# Mutating a minibinder against a PilZ domain-containing protein

The target is a PilZ domain-containing protein from Thermodesulfobacteriota.

Target sequence: MTEKRHYERVRFVEQAQVHCGDNIYSCMVTDISLKGCLLEFEQENLEQLCSDQSCEITLQLKGSDIVLRFEANTTHTHLHTVGFQFKSMPPESMTHLRRLLELNTGNPEEIDRELNYMMKQFMH

Starting binder sequence: NEIIKELKKLAKKSKNLSKEIQQLIYYIISSIESAKSEKRMKERKKMIRKILKKQLKKETNKEDREVIKELIEVLQ

Predicted complex (target, then binder):
Amino acid sequence: MTEKRHYERVRFVEQAQVHCGDNIYSCMVTDISLKGCLLEFEQENLEQLCSDQSCEITLQLKGSDIVLRFEANTTHTHLHTVGFQFKSMPPESMTHLRRLLELNTGNPEEIDRELNYMMKQFMH
Amino acid sequence: NEIIKELKKLAKKSKNLSKEIQQLIYYIISSIESAKSEKRMKERKKMIRKILKKQLKKETNKEDREVIKELIEVLQ
Repeated sequence: MTEKRHYERVRFVEQAQVHCGDNIYSCMVTDISLKGCLLEFEQENLEQLCSDQSCEITLQLKGSDIVLRFEANTTHTHLHTVGFQFKSMPPESMTHLRRLLELNTGNPEEIDRELNYMMKQFMH
Repeated sequence: NEIIKELKKLAKKSKNLSKEIQQLIYYIISSIESAKSEKRMKERKKMIRKILKKQLKKETNKEDREVIKELIEVLQ
């Protein structure tokens, strides 16, 4: 096992949209963490989402008016699934993401430790 | 909740300067919000000040440096 910090992943199935350049894609979030998320698309081979392009992800939380917004880069593509690493997010999105992860993992102390680790890594 | 108000004010100030520092402030706000006890708050402030002092050593933009100094002061 590497010594790199592990980020808790929550299986989280919600509707999302990805904006890359002039294109908008509808998708489903399947997994989410403090570091990033996995999105599943109807279409395969979305290489147009690939490399060196920053995208905006919007996620509507079911049953509320809360919208999470992230700026993210693609990390990998495999068939219908694209991994994204978050680059930035507004404070409202960070607050809601943290709470979502705390509730779904039942481990607020671990999420707290992950946030601190992410903050340290961000400065590098 | 004066610390959070000050941190949010500084985040708006840095909005036109650097995305990196702005995002750092957002992480700091979330970290302070999650501190549920006085003991945890003191520990959190100390850790964050260490991170900010390390960033200050390598930061060359004058505006970002001033914001980092202000953040350290707010978190005393």

Every structure and binding effect described here is computed rather than measured.

## Gln23Phe

What does an aromatic ring do at this position in binder helix 2?

Prediction: The variant scores below the starting sequence, which remains the working design. Gln23 touches target Ser88 and Phe122 and hydrogen-bonds to the Met89 backbone. Phenylalanine's side chain cannot make that bond, a possible cause, although the variant has no reliable placement.

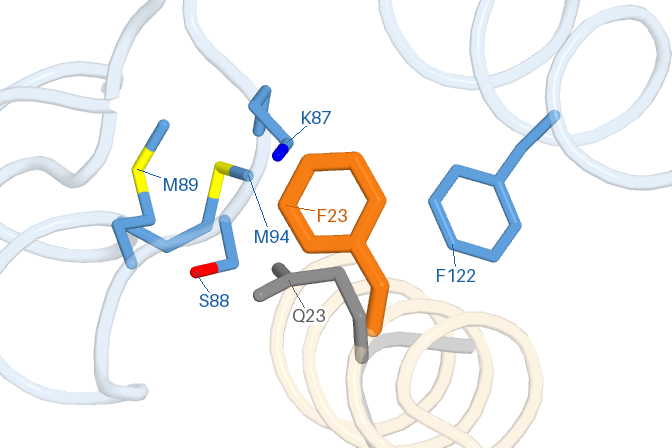
Gln23Phe overlaid on the earlier pose near target Ser88, Met89 and Phe122, with the old side chain gray, the new orange and target residues blue. Only one of the repeated predictions is pictured each time, with dashes for its possible hydrogen bonds; some don't hold up in repeat predictions, and the text doesn't count them.

## Leu24His + Glu33Tyr + Arg40Lys + Ile51Leu

How do these mutations across helices 2 and 3 fare?

Prediction: Together they are predicted to be damaging. Leu24 and Ile51 originally cover target Met119 and Met123, while Glu33 and Arg40 form salt bridges. The new contacts are uncertain, and no single mutation can be blamed.

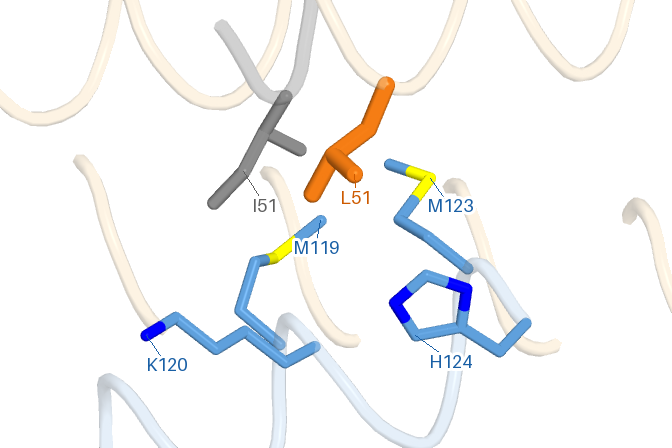
Ile51Leu beside target Met119, Lys120 and Met123.

## Glu20Asp + Tyr27Arg + Glu33Asn + Ile48Arg

What follows from a set that introduces two arginines?

Prediction: A weaker binder is expected, with no dependable pose. Tyr27 and Ile48 both lie against target Met119, so charge may suit these sites poorly. Asn33 also lacks the charge that pairs with target Arg98.

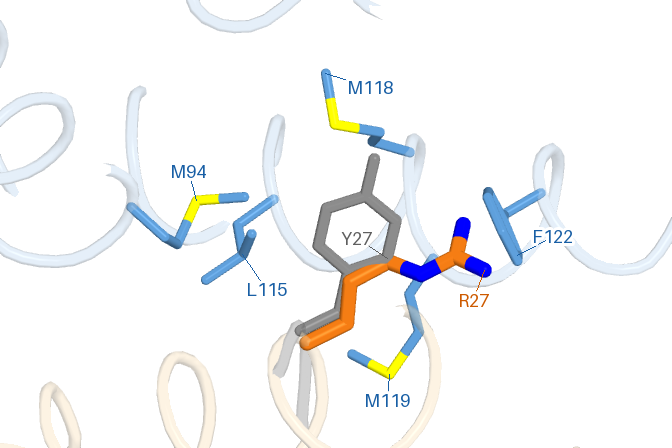
Tyr27Arg overlaid on the earlier pose near target Met94, Met119 and Phe122.

## Met47Glu

Does an acid here in helix 3 matter?

Prediction: It is predicted to be tolerated, but is not kept. Methionine rests against target Asn116 and Lys120, which glutamate only grazes, suggesting that this packing contributes little.

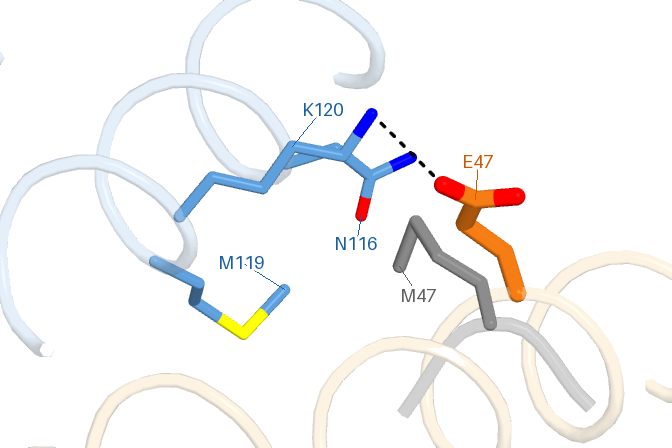
Met47Glu beside target Asn116 and Lys120.

## Lys58Arg

What does exchanging positive side chains in helix 3 do?

Prediction: The score is about level, and lysine stays. Its hydrogen bond to the backbone of target Met123 seems dispensable, since arginine hardly reaches that residue.

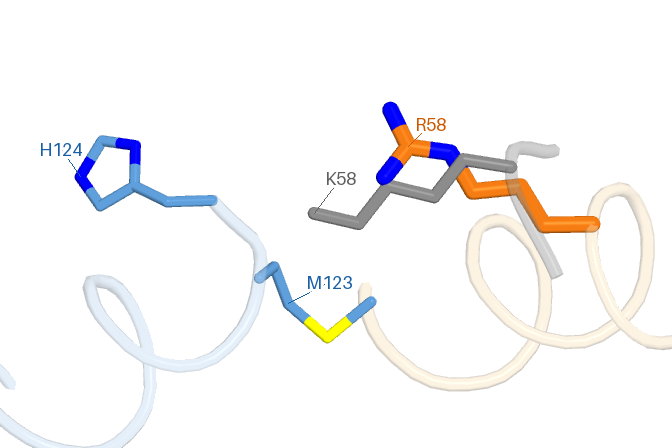
Lys58Arg beside target Met123 and His124.

## Gln55Asn

How does a shorter amide in helix 3 compare?

Prediction: It scores about the same and is set aside. Glutamine skims target Met123, and asparagine sits just as loosely by Phe122 and Met123. New packing elsewhere, by binder Ile29 and Ser30, brings no evident benefit.

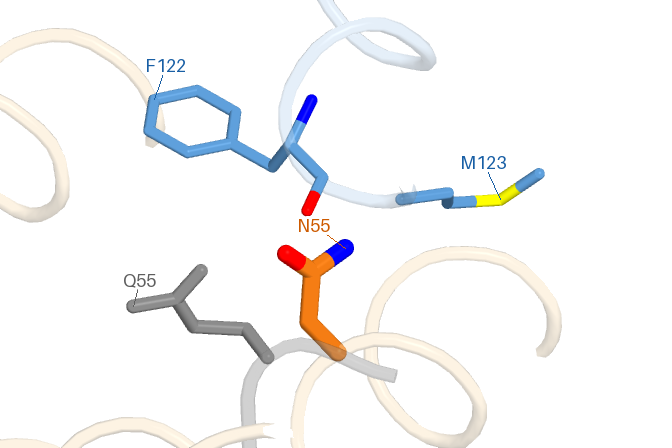
Gln55Asn beside target Phe122 and Met123.

## Tyr26Ser

What happens when a helix 2 ring gives way to a small hydroxyl side chain?

Prediction: The variant is predicted to bind far more tightly and becomes the working design. Tyrosine lies across target Met89, Pro90 and Pro91. Serine instead hydrogen-bonds to the Met89 backbone, and binder Ile29 gains packing against target Pro91. The smaller residue may let the helix sit more snugly against this loop.

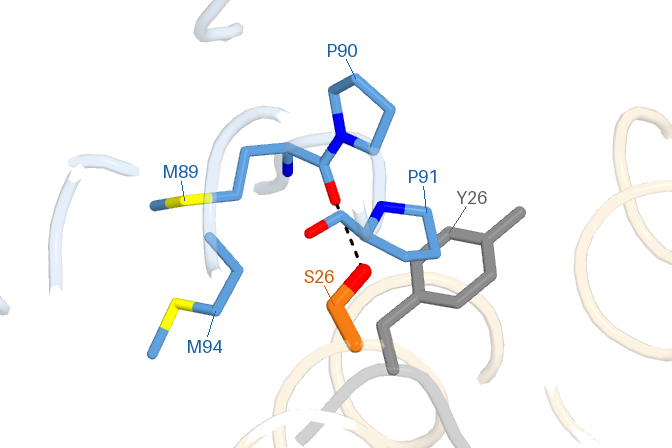
Tyr26Ser beside target Met89, Pro90 and Pro91.

## Ser30Ala

What does removing a hydroxyl one turn along do?

Prediction: The result is inferior by the score, so serine stays. Alanine keeps contact with target Leu115 and adds Met94, but loses the hydrogen bond to Arg98, which appears to be worth more.

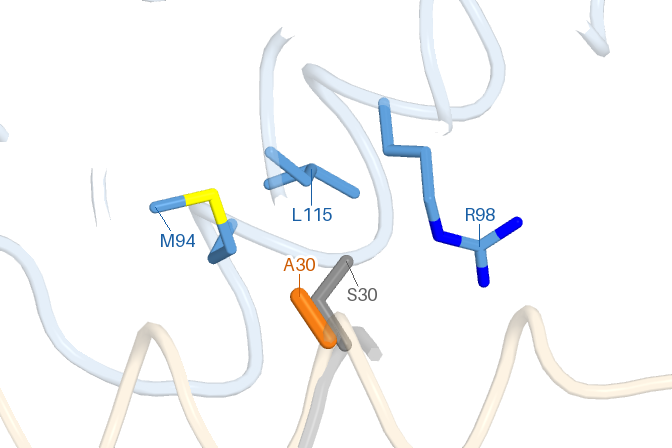
Ser30Ala beside target Met94, Arg98 and Leu115.

## Leu24Tyr + Ile29Phe + Ser30Lys + Met47Glu

How do three larger helix 2 residues combine with an acid in helix 3?

Prediction: The variant scores far below the working design and cannot be placed reliably. Lys30 would put positive charge where serine bonds to target Arg98, and Phe29 might crowd target Pro91, but neither effect is isolated.

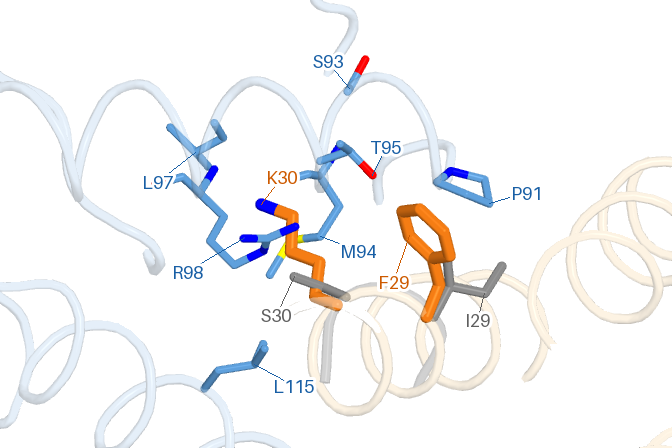
Ser30Lys + Ile29Phe overlaid on the earlier pose near target Pro91, Met94 and Arg98.

## Glu33Asp

Does the length of this helix 2 acid matter?

Prediction: Shortening it is predicted to be damaging. Aspartate keeps the salt bridge to target Arg98 and adds one to Arg99, yet loses the hydrogen bond to Thr95. Glutamate's reach may count for more than extra charge pairing.

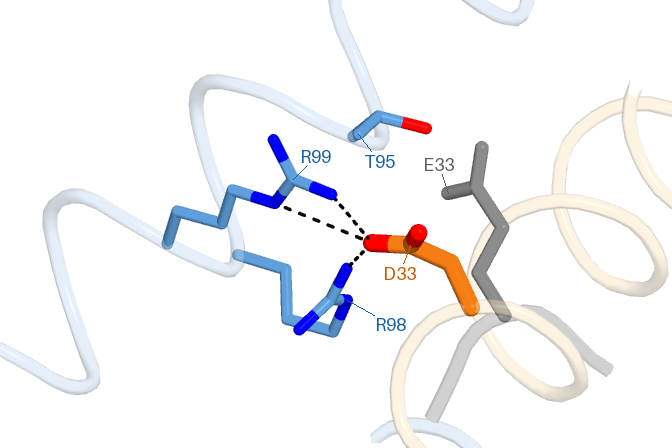
Glu33Asp beside target Thr95, Arg98 and Arg99.

## Glu20Arg

What does reversing a charge early in helix 2 do?

Prediction: Predicted binding is essentially unchanged, and glutamate stays. Both side chains lean on target Phe122, so the sign of the charge seems unimportant here.

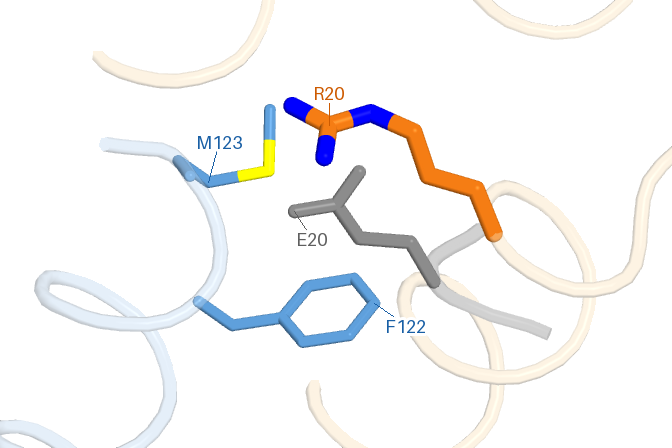
Glu20Arg beside target Phe122 and Met123.

## Leu24Tyr

How does this helix 2 mutation behave alone?

Prediction: The variant is expected to be a weaker binder. Like leucine, tyrosine touches target Phe122, but the binder shifts, and its Ile51 and Lys54 lose target Met119 and Met123, respectively. The ring may be too bulky for the original fit.

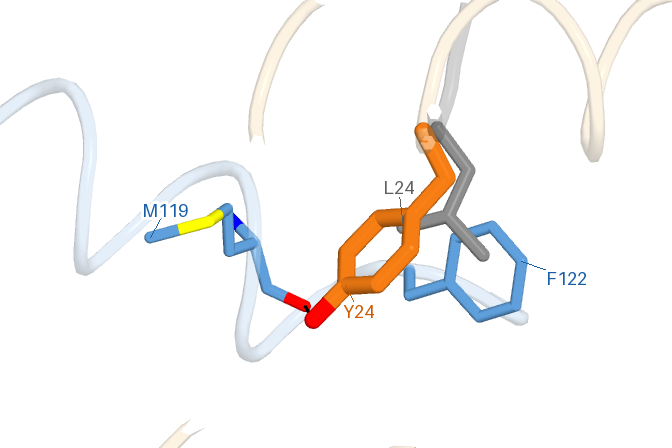
Leu24Tyr beside target Met119 and Phe122.

## Gln55Val

What if this helix 3 amide becomes a branched hydrocarbon?

Prediction: The variant is far superior by the score, and Val55 joins Ser26 in the working design. Valine packs against target Phe122, which glutamine only brushes. Since asparagine made little difference earlier, nonpolar character probably matters more than shortening.

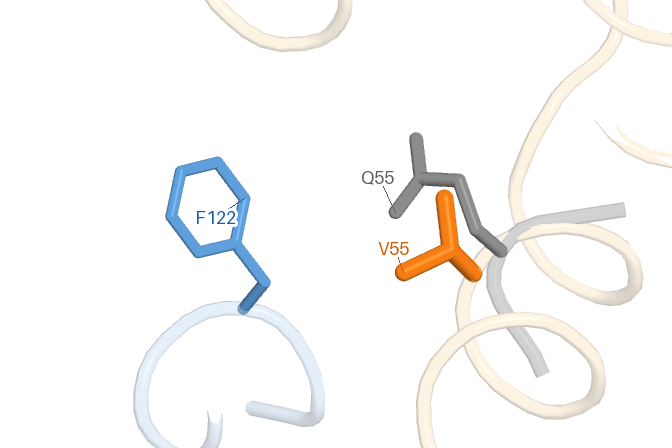
Gln55Val beside target Phe122.

## Gln23Phe + Tyr27Lys + Ser30Ala + Val55Leu

How does changing three successive turns of helix 2, plus position 55, work out?

Prediction: This combination is predicted to bind more weakly. Phe23 reaches target Met94 but lacks the Met89 hydrogen bond, and Leu55 still meets target Phe122. Lys27 gives up target Met94, Leu115 and Phe122, while Ala30 loses the bond to target Arg98. Any of these losses could contribute.

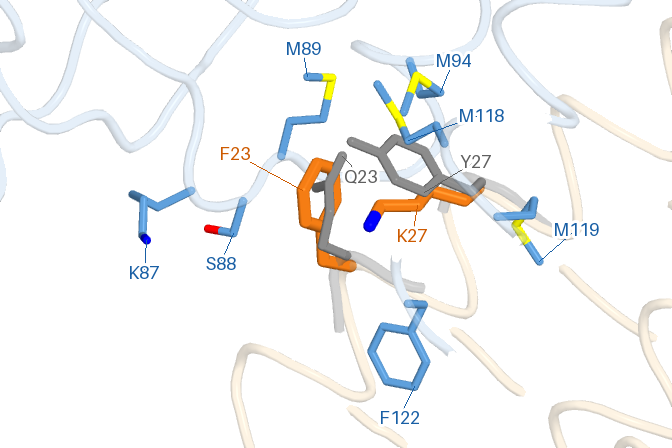
Gln23Phe + Tyr27Lys beside target Met89, Met94, Met118 and Met119.

## Met47Phe

What does a ring do at this helix 3 site?

Prediction: It is predicted to be tolerated, without being adopted. Phenylalanine retains target Asn116 and Lys120 and adds Met119. With glutamate also neutral, the position looks permissive.

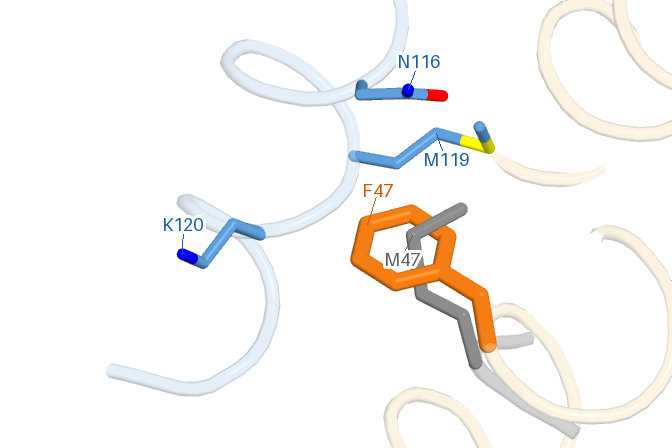
Met47Phe beside target Asn116, Met119 and Lys120.

## Glu20Ile + Ser31Ile + Arg44Leu + Ile51Glu

What comes of three new hydrophobic residues and a new acid?

Prediction: A much weaker binder is expected. Ile20 still touches target Phe122, and Ile31 broadens its packing. However, Leu44 forfeits the salt bridge to target Asp112, and Glu51 loses target Met119 while bringing charge beside Met123. These last two mutations are plausible causes, though neither is tested alone.

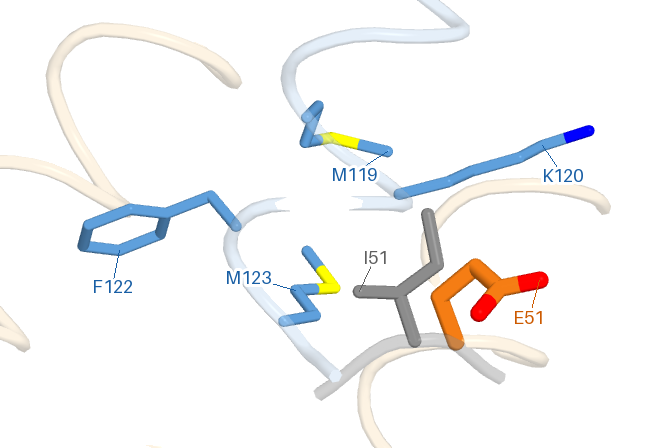
Ile51Glu beside target Met119, Lys120 and Met123.

## Tyr27Asn

How does a small amide fare in the middle of helix 2?

Prediction: It is predicted to be severely damaging, and the binder's placement becomes uncertain. Tyrosine nestles among target Met94, Leu115, Met118, Met119 and Phe122. Asparagine is probably too small and polar for this hydrophobic patch.

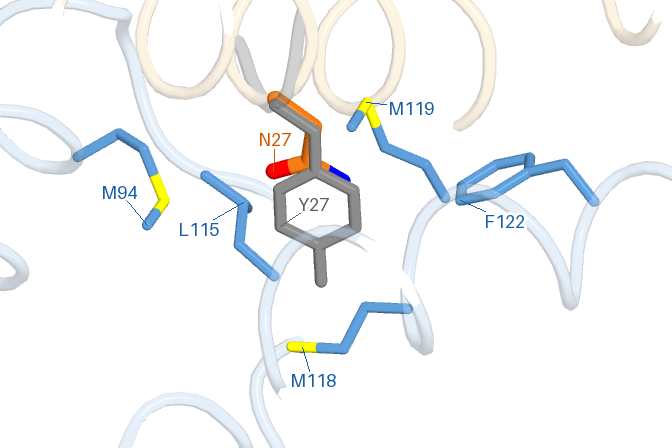
Tyr27Asn overlaid on the earlier pose near target Met94, Leu115, Met118, Met119 and Phe122.

## Glu20Leu + Tyr27His + Ser34Ala + Ile51Val

What does histidine do alongside three aliphatic replacements?

Prediction: The set scores below the working design. Leu20 keeps target Phe122, but His27 loses target Leu115, Ala34 loses the hydrogen bond to target Asp112, and Val51 loses target Lys120. Histidine's polarity may contribute, though its share cannot be separated.

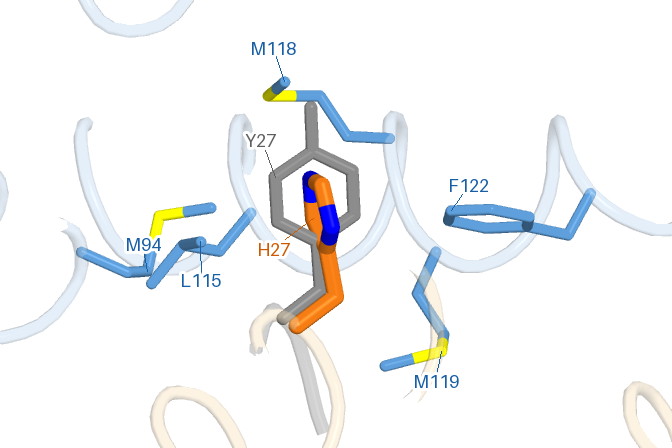
Tyr27His beside target Met94, Leu115 and Phe122.

## Gln22Tyr + Gln23Phe + Tyr27Ile + Ser34Ala

What happens when these mutations make helix 2 more hydrophobic?

Prediction: They are predicted to be advantageous, and all four are kept. Tyr22 rests on target Pro90 and Pro91, where glutamine had no steady contact. Phe23 trades its predecessor's hydrogen bond for packing across target Phe86, Lys87, Ser88, Met89, Met94 and Phe122. Ile27 holds the hydrophobic patch except for target Met94, and Ala34 retains target Arg98 without the Asp112 bond. Phe23 and Ile27 may complement each other in shape, but the credit belongs to the whole set.

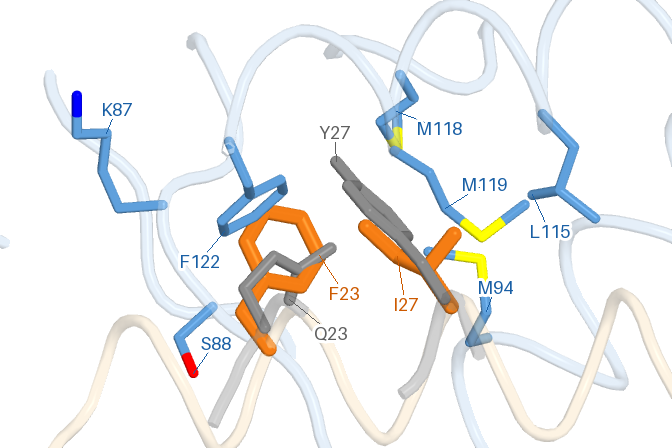
Gln23Phe + Tyr27Ile beside target Lys87, Ser88, Met94, Leu115 and Phe122.

## What the target wants from a binder

The best design carries Gln22Tyr + Gln23Phe + Tyr26Ser + Tyr27Ile + Ser34Ala + Gln55Val and scores far above the start.

Final sequence: NEIIKELKKLAKKSKNLSKEIYFLISIIISSIEAAKSEKRMKERKKMIRKILKKVLKKETNKEDREVIKELIEVLQ

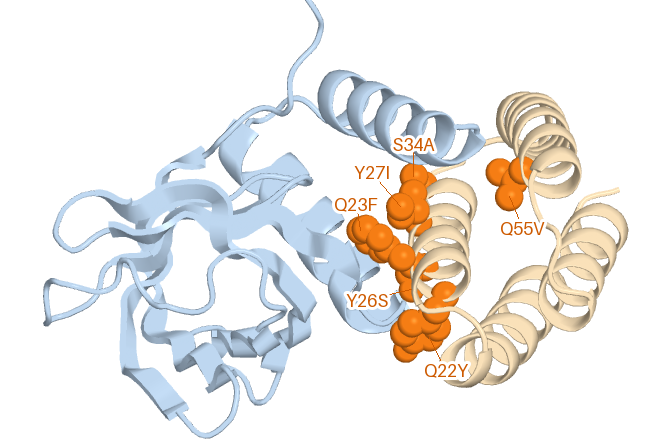
The final complex, with the target pale blue, the binder pale orange and side chains that differ from the start as orange spheres.

The predictions favor hydrophobic cover for target Leu115, Met118, Met119, Phe122 and Met123, supplied by binder Leu24, Ile27, Ile48, Ile51 and Val55. Beside the target's Met89 loop they favor a small hydrogen-bonding residue, Ser26. Rings at binder positions 22 and 23 suit the final combination, although Phe23 alone is predicted to damage the starting design.

Among polar contacts, the predictions favor binder Ser30 bonded to target Arg98 and binder Glu33 reaching target Thr95. Binder Arg40 and Arg44 pair with target Glu109 and Asp112, though their individual value is untested. Binder positions 20, 47 and 58 accept the single mutations tried.

The changes to avoid, by these predictions, are charged or small polar residues at binder position 27, tyrosine at 24, loss of the hydroxyl at 30, a shorter acid at 33 and, less certainly, charge at 48 or 51.